# Tuning a minibinder against a sporulation regulator-like protein

An arginine sits in a loop of the target, a sporulation regulator-like protein from Halodesulfurarchaeum. It offers a binder a positive charge, a long side chain to lean on, and a backbone for hydrogen bonding.

Target sequence: MRVSVTPAESDALDAVLECWIDLVEGQRAYGSHIEGETNREAARDLLGQYIAGEMLAVARPADESADEIIGFVMFYRDRGLFEESVPRGVIENVYVVPSARGNGVGSALMDYAETELADRGVEVVGLSAMAENRTAREWYRSRGYEEHRVVMERQLEDF

Starting binder, 80 residues: MKKEEKKKYREVVEYFISLIQYLKDSGGSYDEAKKILKEMSKSNTVEDMEKELEKLLKEYKSDPEITKQIQKILEKIKKQ

Backbone model:
């Protein structure tokens, strides 16, 4: 499948928001604690800021008559409180609708985000994947990502 | 929005996103992060963001960690 990846504009917000909810709900299968619909208002505010800052891109089929969003990527340059030895960027989310998976859409979105971050002066790009999502982790490794930080949790007992 | 102004706006948004992630990673309240995000969503210019940051600074005056981070963002905005 040929795809077009372009910066999102404000008229894409509602469609991206539905994709975001689908993404977050799907992560529940891998143990994510983040709720989808409950967070709609906060997610809308966040996505609006990403769009306004040109930190969100969308994928569409390359067909000139098609305007359906089939994936998106959210990314930013990390500007933490402390100075760091290298300029770092973050790919916060990458998502492809189920019907378009396995067609290179995810790679096109990642290529876009990595190129934009590099053009913005980023030298190292980080992301997170759910530990139980083996397919995603293997895919990121195939793109050259390596484990950097491990986030751990523990269920507390009733006391 | 002019090219230079849009770049400055993006940098301010990136500082806010980084602040939100810091609060999340340090065990901070999601309510605080959502409140900060909501105030920022009212802003359409860097000047609007400065005004909202000044308001947040007063509101969180008793929280030195949040106050320190907001002040750092304001310093970065004014430096540009």
């Amino acid at each position: 499948m040929r795809v077009s990846v372009t910066p999102a504009e404000s008229d894409a917000l509602d469609a991206v928001l539905e994709c975001w909810i689908d993404l977050v709900e799907g992560q529940r299968a891998y143990g994510s604690h983040i709720e989808g619909e409950t967070n709609r208002e906060a997610a809308r505010d966040l996505l609006g800021q990403y769009i306004a800052g040109e930190m969100l891109a969308v994928a569409r089929p390359a067909d000139e008559s098609a305007d359906e969003i089939i994936g998106f990527v959210m990314f930013y340059r990390d500007r933490g409180l402390f100075e760091e030895s290298v300029p770092r960027g973050v790919i916060e989310n990458v998502y492809v609708v189920p019907s378009a998976r396995g067609n290179g859409v995810g790679s096109a979105l990642m290529d876009y985000a990595e190129t934009e971050l590099a053009d913005r002066g980023v030298e190292v790009v980080g992301l997170s994947a759910m530990a139980e999502n083996r397919t995603a982790r293997e895919w990121y490794r195939s793109r050259g990502y390596e484990e950097h930080r491990v986030v751990m949790e523990r269920q507390l007992e009733d006391f | 929005m002019k090219k230079e102004e849009k770049k400055k706006y993006r940098e301010v948004v990136e500082y806010f996103i980084s602040l939100i992630q810091y609060l999340k990673d340090s065990g901070g309240s999601y309510d605080e992060a959502k409140k900060i995000l909501k105030e920022m969503s009212k802003s359409n210019t860097v000047e609007d963001m400065e005004k909202e940051l000044e308001k947040l600074l007063k509101e969180y005056k008793s929280d030195p960690e949040i106050t320190k981070q907001i002040q750092k963002i304001l310093e970065k905005i004014k430096k540009q």

Every structure here, like every gain, loss or tie, is computed rather than measured.

That arginine, target R79, meets binder helix 1, which also runs past target Q49 to M55. Binder helix 2 lies against target D45 and L46, and helix 4 reaches target L81. Each mutant is compared with its parent, the best design so far. Substitutions always refer to the binder.

## R10→E and Q69→L

If R10→E and Q69→L go ahead, the parent is predicted to be roughly matched as a binder. Position 10 trades its salt bridge to target E54 for a like-charge pairing, but no longer sets a positive charge beside target R120, which now pairs with binder E14. These effects may cancel. Position 69 still touches target L81. The parent stays.

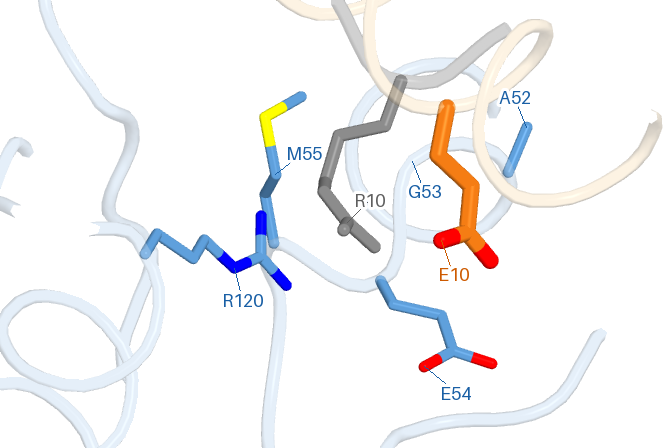
R10→E, with the old side chain gray, the new one orange, and target residues including E54 and R120 blue. Here and below, any dashes link polar atoms that lie close in one sampled model; the text follows the consensus of the predictions, so the two can differ.

## K6→E and R10→Y

According to the prediction, the K6→E, R10→Y mutant binds worse than the parent. It has no reliable placement on the target. Both original side chains form salt bridges with target E54, so removing both and adding an acid plausibly costs attraction.

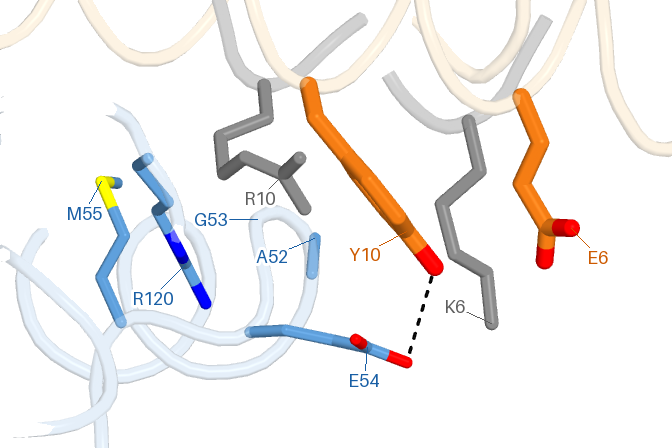
R10→Y and K6→E near target E54, M55 and R120.

## L37→Y and S41→D

In the L37→Y, S41→D mutant, the predicted hold on the target is weaker. In the parent, both helix 2 residues rest against target D45. The mutant's placement is uncertain, but an aspartate could repel that acid.

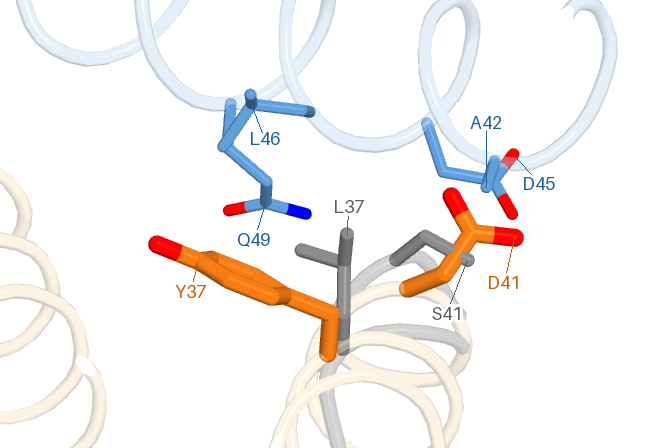
L37→Y and S41→D near target D45 and L46.

## L37→Y and K76→R

Swapped into the parent, L37→Y and K76→R leave predicted binding about the same. The tyrosine touches target L46 but not D45, and position 76 makes no lasting contact either way. This tolerance points to S41→D as the likelier problem in the previous mutant. Neither substitution is kept.

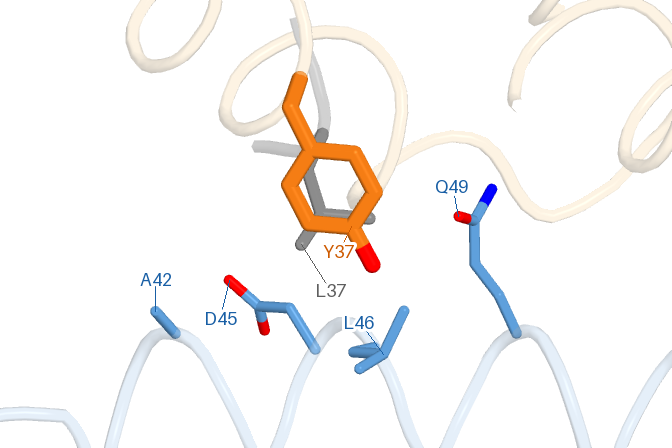
L37→Y near target A42, D45 and L46.

## R10→L and E14→L

If R10→L and E14→L go ahead, the parent is expected to remain by far the better binder. Leucines can supply neither the salt bridges to target E54 and R79 nor the side-chain hydrogen bond to target R77's backbone. That loss may explain why no dependable binding arrangement emerges.

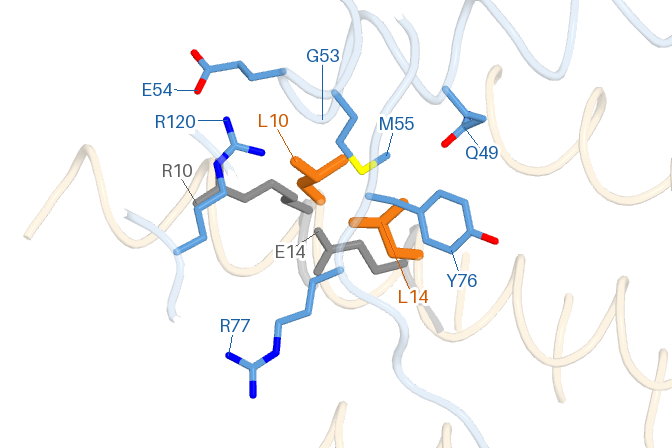
E14→L and R10→L, overlaid on the parent's pose, near target E54, M55 and R77.

## Y9→Q and E11→A

The Y9→Q, E11→A mutant is predicted to bind worse than the parent. Position 9 loses its hydrogen bond to target Q49 and only grazes A52, while alanine gives up a salt bridge to target R79. New hydrogen bonds from binder Y15 and K72 apparently fail to compensate.

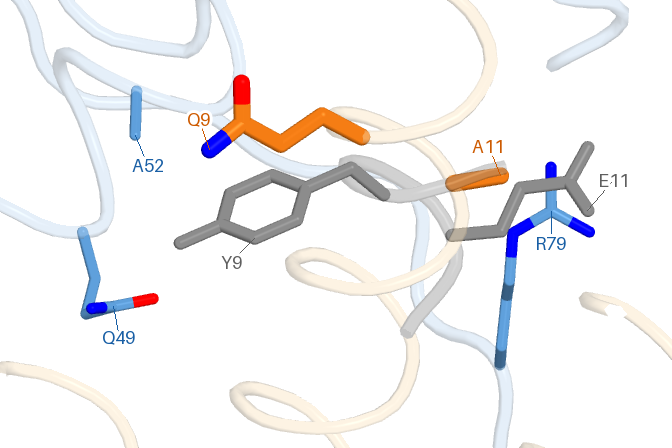
Y9→Q and E11→A with target Q49, A52 and R79.

## R10→K and V13→L

With R10→K and V13→L, the modelled hold on the target is stronger. Lysine keeps the salt bridge to target E54 without crowding the like charge of target R120, which pairs with binder E14. Position 13 shifts from target Q49 and M55 to A52 and G53, small residues that may leave room for leucine. Binder F16 and Q21 also gain contacts with target Q49 and Y50, respectively. The two substitutions cannot be credited separately, and both enter the new parent.

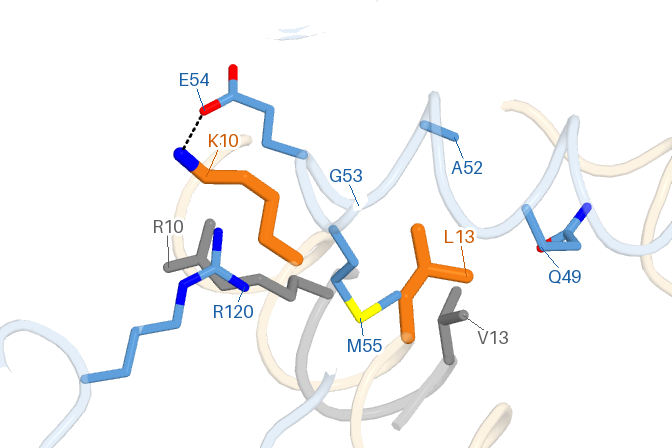
R10→K and V13→L near target A52, G53, E54 and R120.

## L13→E and Q21→E

Introduced into this parent, L13→E and Q21→E severely impair predicted binding. No trustworthy pose results. In the parent, L13 covers target A52 and G53, where burying a charge is probably costly. Charging position 21 may also disturb its hydrogen bond to target Y50 and its fit against Y76.

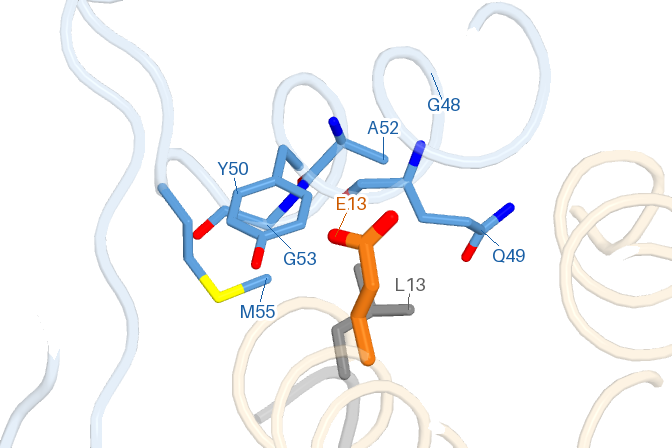
L13→E, overlaid on the parent's pose, near target Q49, A52 and G53.

## F16→H, Q21→A and K35→Q

If F16→H, Q21→A and K35→Q are made, the parent is predicted to be much the better binder. Histidine scarcely reaches target Q49, and alanine loses the hydrogen bond to target Y50 and most contact with Y76. Position 35 has no steady partner, so the helix 1 losses are the likelier cause.

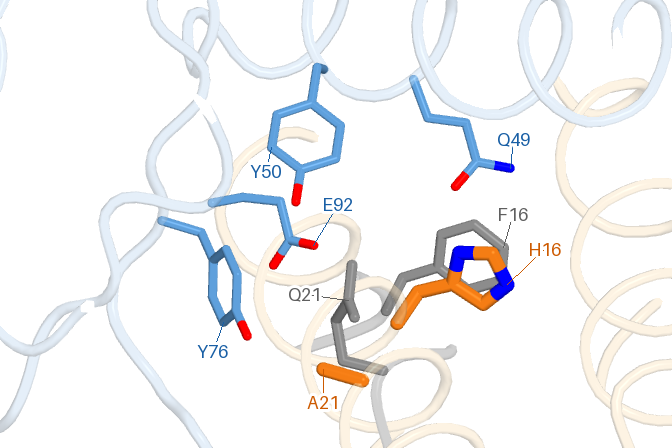
Q21→A and F16→H with target Q49, Y50 and Y76.

## K7→E, I17→V and Q69→N

According to the prediction, the K7→E, I17→V, Q69→N mutant binds better than the parent. Valine occupies the same hydrophobic patch as isoleucine, formed by target Y50, M55 and Y76. Position 7 still lacks a steady contact, and position 69 still just brushes target L81. The contacts do not explain the gain. All three substitutions carry forward.

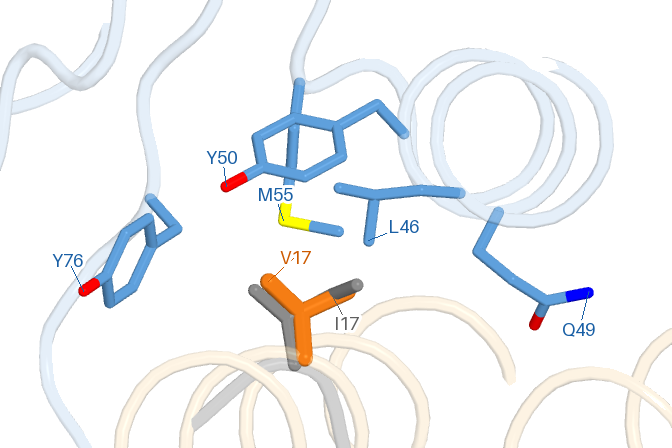
I17→V beside target Y50, M55 and Y76.

## Y30→W, L37→Y and K68→Y

In the Y30→W, L37→Y, K68→Y mutant, the computed hold is far weaker. Its placement is unresolved. Parent positions 30 and 68 only skim target N39 and L81, and may not accommodate more bulk. L37→Y is tolerated in an earlier parent, so suspicion falls on the other two or on the combination.

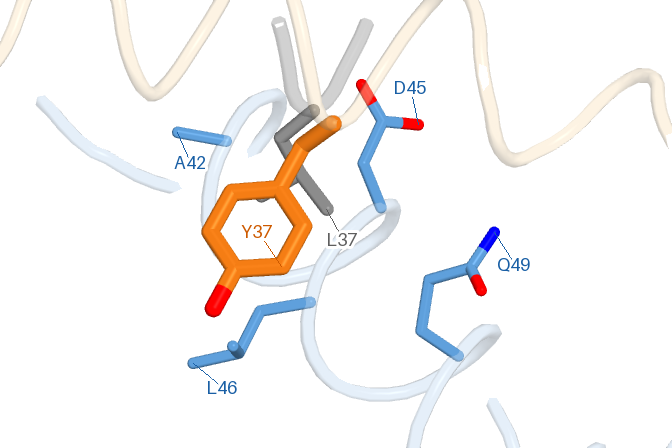
L37→Y with target D45, L46 and Q49.

## L13→A, E14→R and F16→G

Swapped into the parent, L13→A, E14→R and F16→G sharply reduce predicted binding. The two smaller residues lose contact with target G53 and Q49. The arginine finds target E54, but forfeits salt bridges to target R79 and R120 and lies near the latter's positive charge. Lost packing and charge reversal may both contribute, and glycine may loosen the helix.

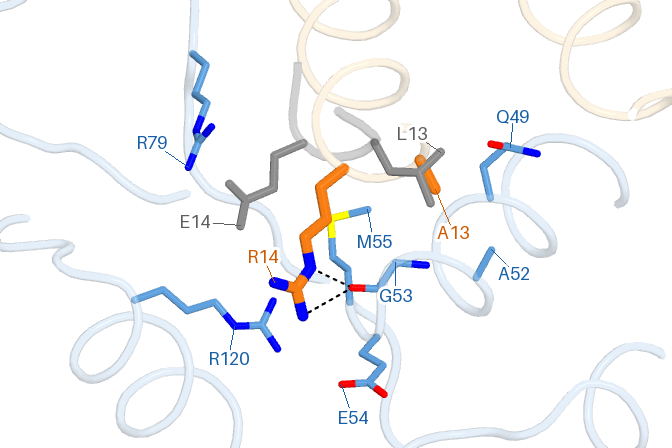
E14→R and L13→A near target A52, E54, R79 and R120.

## K10→S, M40→S and N69→W

If K10→S, M40→S and N69→W go ahead, the parent is expected to bind far better than the mutant. Binder S10 lacks the salt bridge to target E54, and binder F16 and S18 lose contacts with target Q49 and R77. These losses seem to outweigh a backbone hydrogen bond from position 40 to target Q49 and the tryptophan's packing against target G80 and L81.

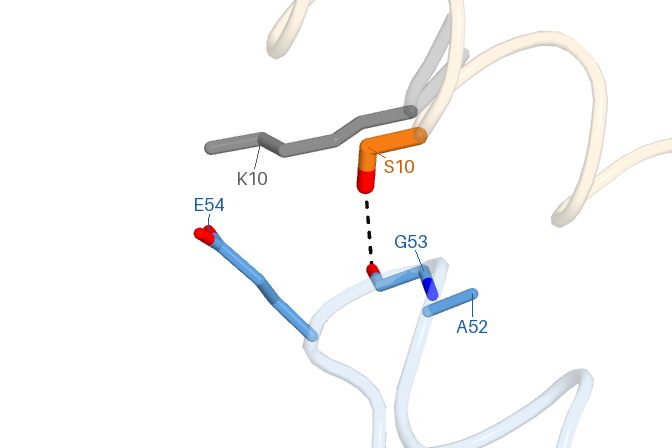
K10→S near target A52, G53 and E54.

## S18→T and Y30→S

The S18→T, Y30→S mutant is predicted to bind much like the parent. Threonine retains a hydroxyl and the hydrogen bonds to the backbone of target R77 and R79, while position 30 loses only a glancing contact with target N39. The parent is retained.

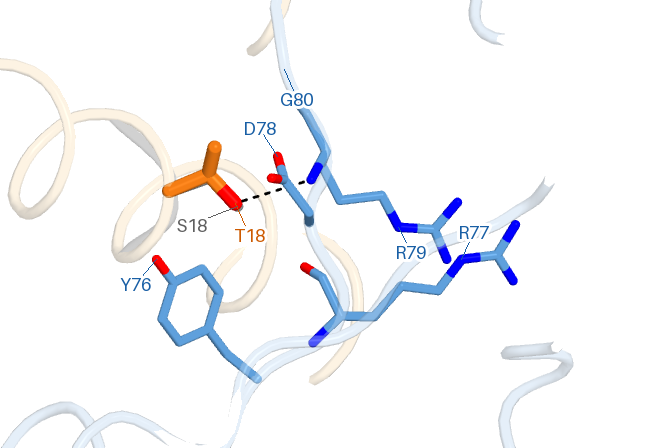
S18→T beside target R77, D78 and R79.

## Y15→I and L37→I

With Y15→I and L37→I, the modelled hold is much weaker. The isoleucines keep the old partners, target R79 for position 15 and target D45 and L46 for position 37. Elsewhere, binder S18, Q21 and K72 each lose a hydrogen bond, although E11 and E14 gain contacts. The β-branched side chains may alter how the helices sit.

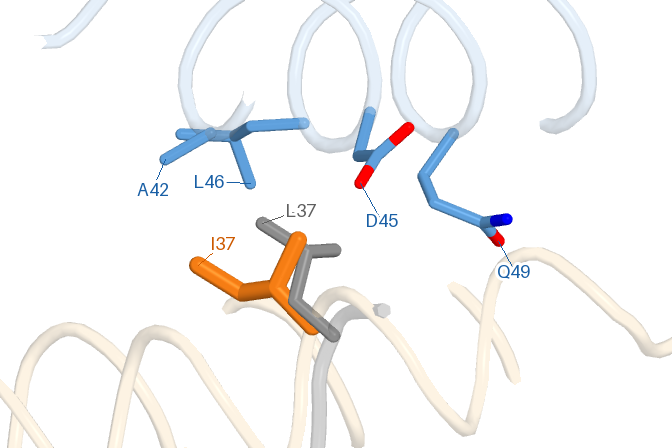
L37→I near target D45 and L46.

## S18→E, Y30→T and K72→V

Placed in the parent, S18→E, Y30→T and K72→V greatly impair predicted binding. Glutamate still hydrogen-bonds to the target loop's backbone, but brings its charge close to target D78. Valine loses lysine's hydrogen bonds to the backbone of target G80 and L81. Either could matter, whereas position 30 has little contact to lose.

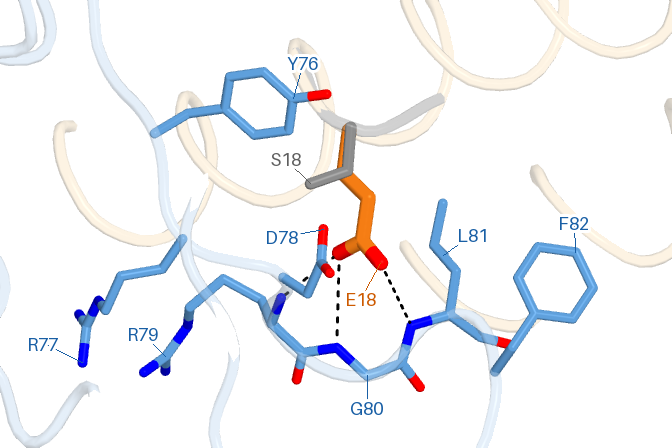
S18→E beside target D78, R79, G80 and L81.

## L19→F and Y60→F

If L19→F and Y60→F go ahead, the parent is predicted to be outperformed. Neither position, in helices 1 and 3 respectively, steadily touches the target before or after. Binder K68 gains packing against target L81, perhaps through an adjustment within the binder, but direct contacts leave the gain largely unexplained. Both substitutions are kept.

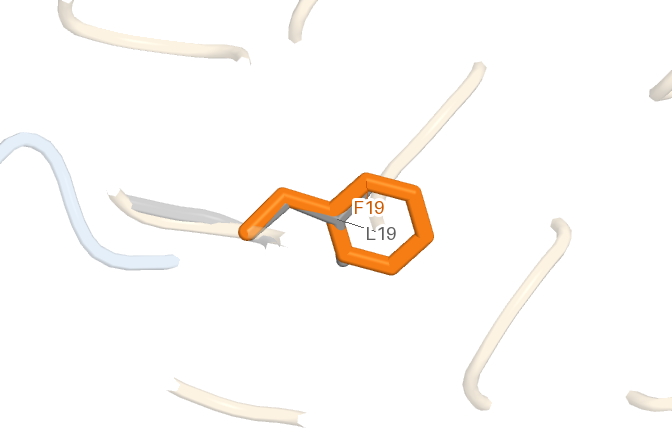
L19→F, with no target residue near enough to draw.

## The resulting design

This last mutant is the best overall, with predicted binding far better than the starting design's and a confidently modelled interface. It carries K7→E, R10→K, V13→L, I17→V, L19→F, Y60→F and Q69→N.

Final sequence: MKKEEKEKYKEVLEYFVSFIQYLKDSGGSYDEAKKILKEMSKSNTVEDMEKELEKLLKEFKSDPEITKNIQKILEKIKKQ

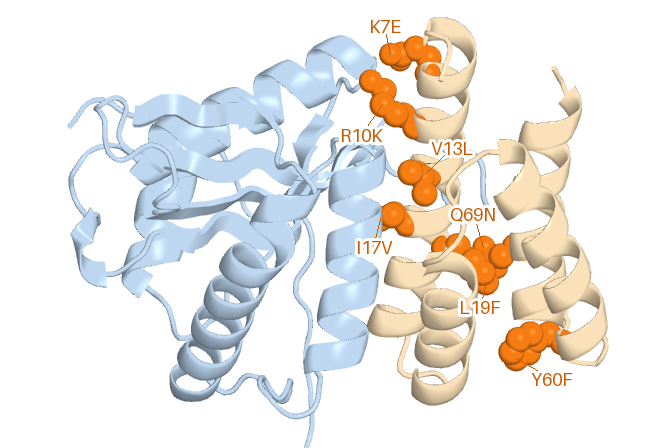
The final complex, with the target pale blue, the binder pale orange, and side chains that differ from the start as orange spheres.

## What this target wants from a binder

The predictions favor an interface carried by binder helix 1, with charges that complement the target's: lysines at 6 and 10 for target E54, glutamate at 11 for target R79, and glutamate at 14 for both R79 and R120. For packing, they favor binder Y9 and L13 over target A52, Y15 against target R79, F16 against target Q49, and a compact hydrophobic residue at 17 on target Y50, M55 and Y76.

Serine or threonine at binder position 18 suits the target backbone around R79, and glutamine at 21 suits target Y50. Beyond helix 1, binder L37 covers target D45 and L46, while binder K72 bonds to the backbone of target G80 and L81.

The predictions disfavor mutants that put acids at binder positions 13, 18 or 41, remove the acid at 14, or trim the contacting side chains of helix 1. Because every mutant combines substitutions, these single-position preferences remain inferences.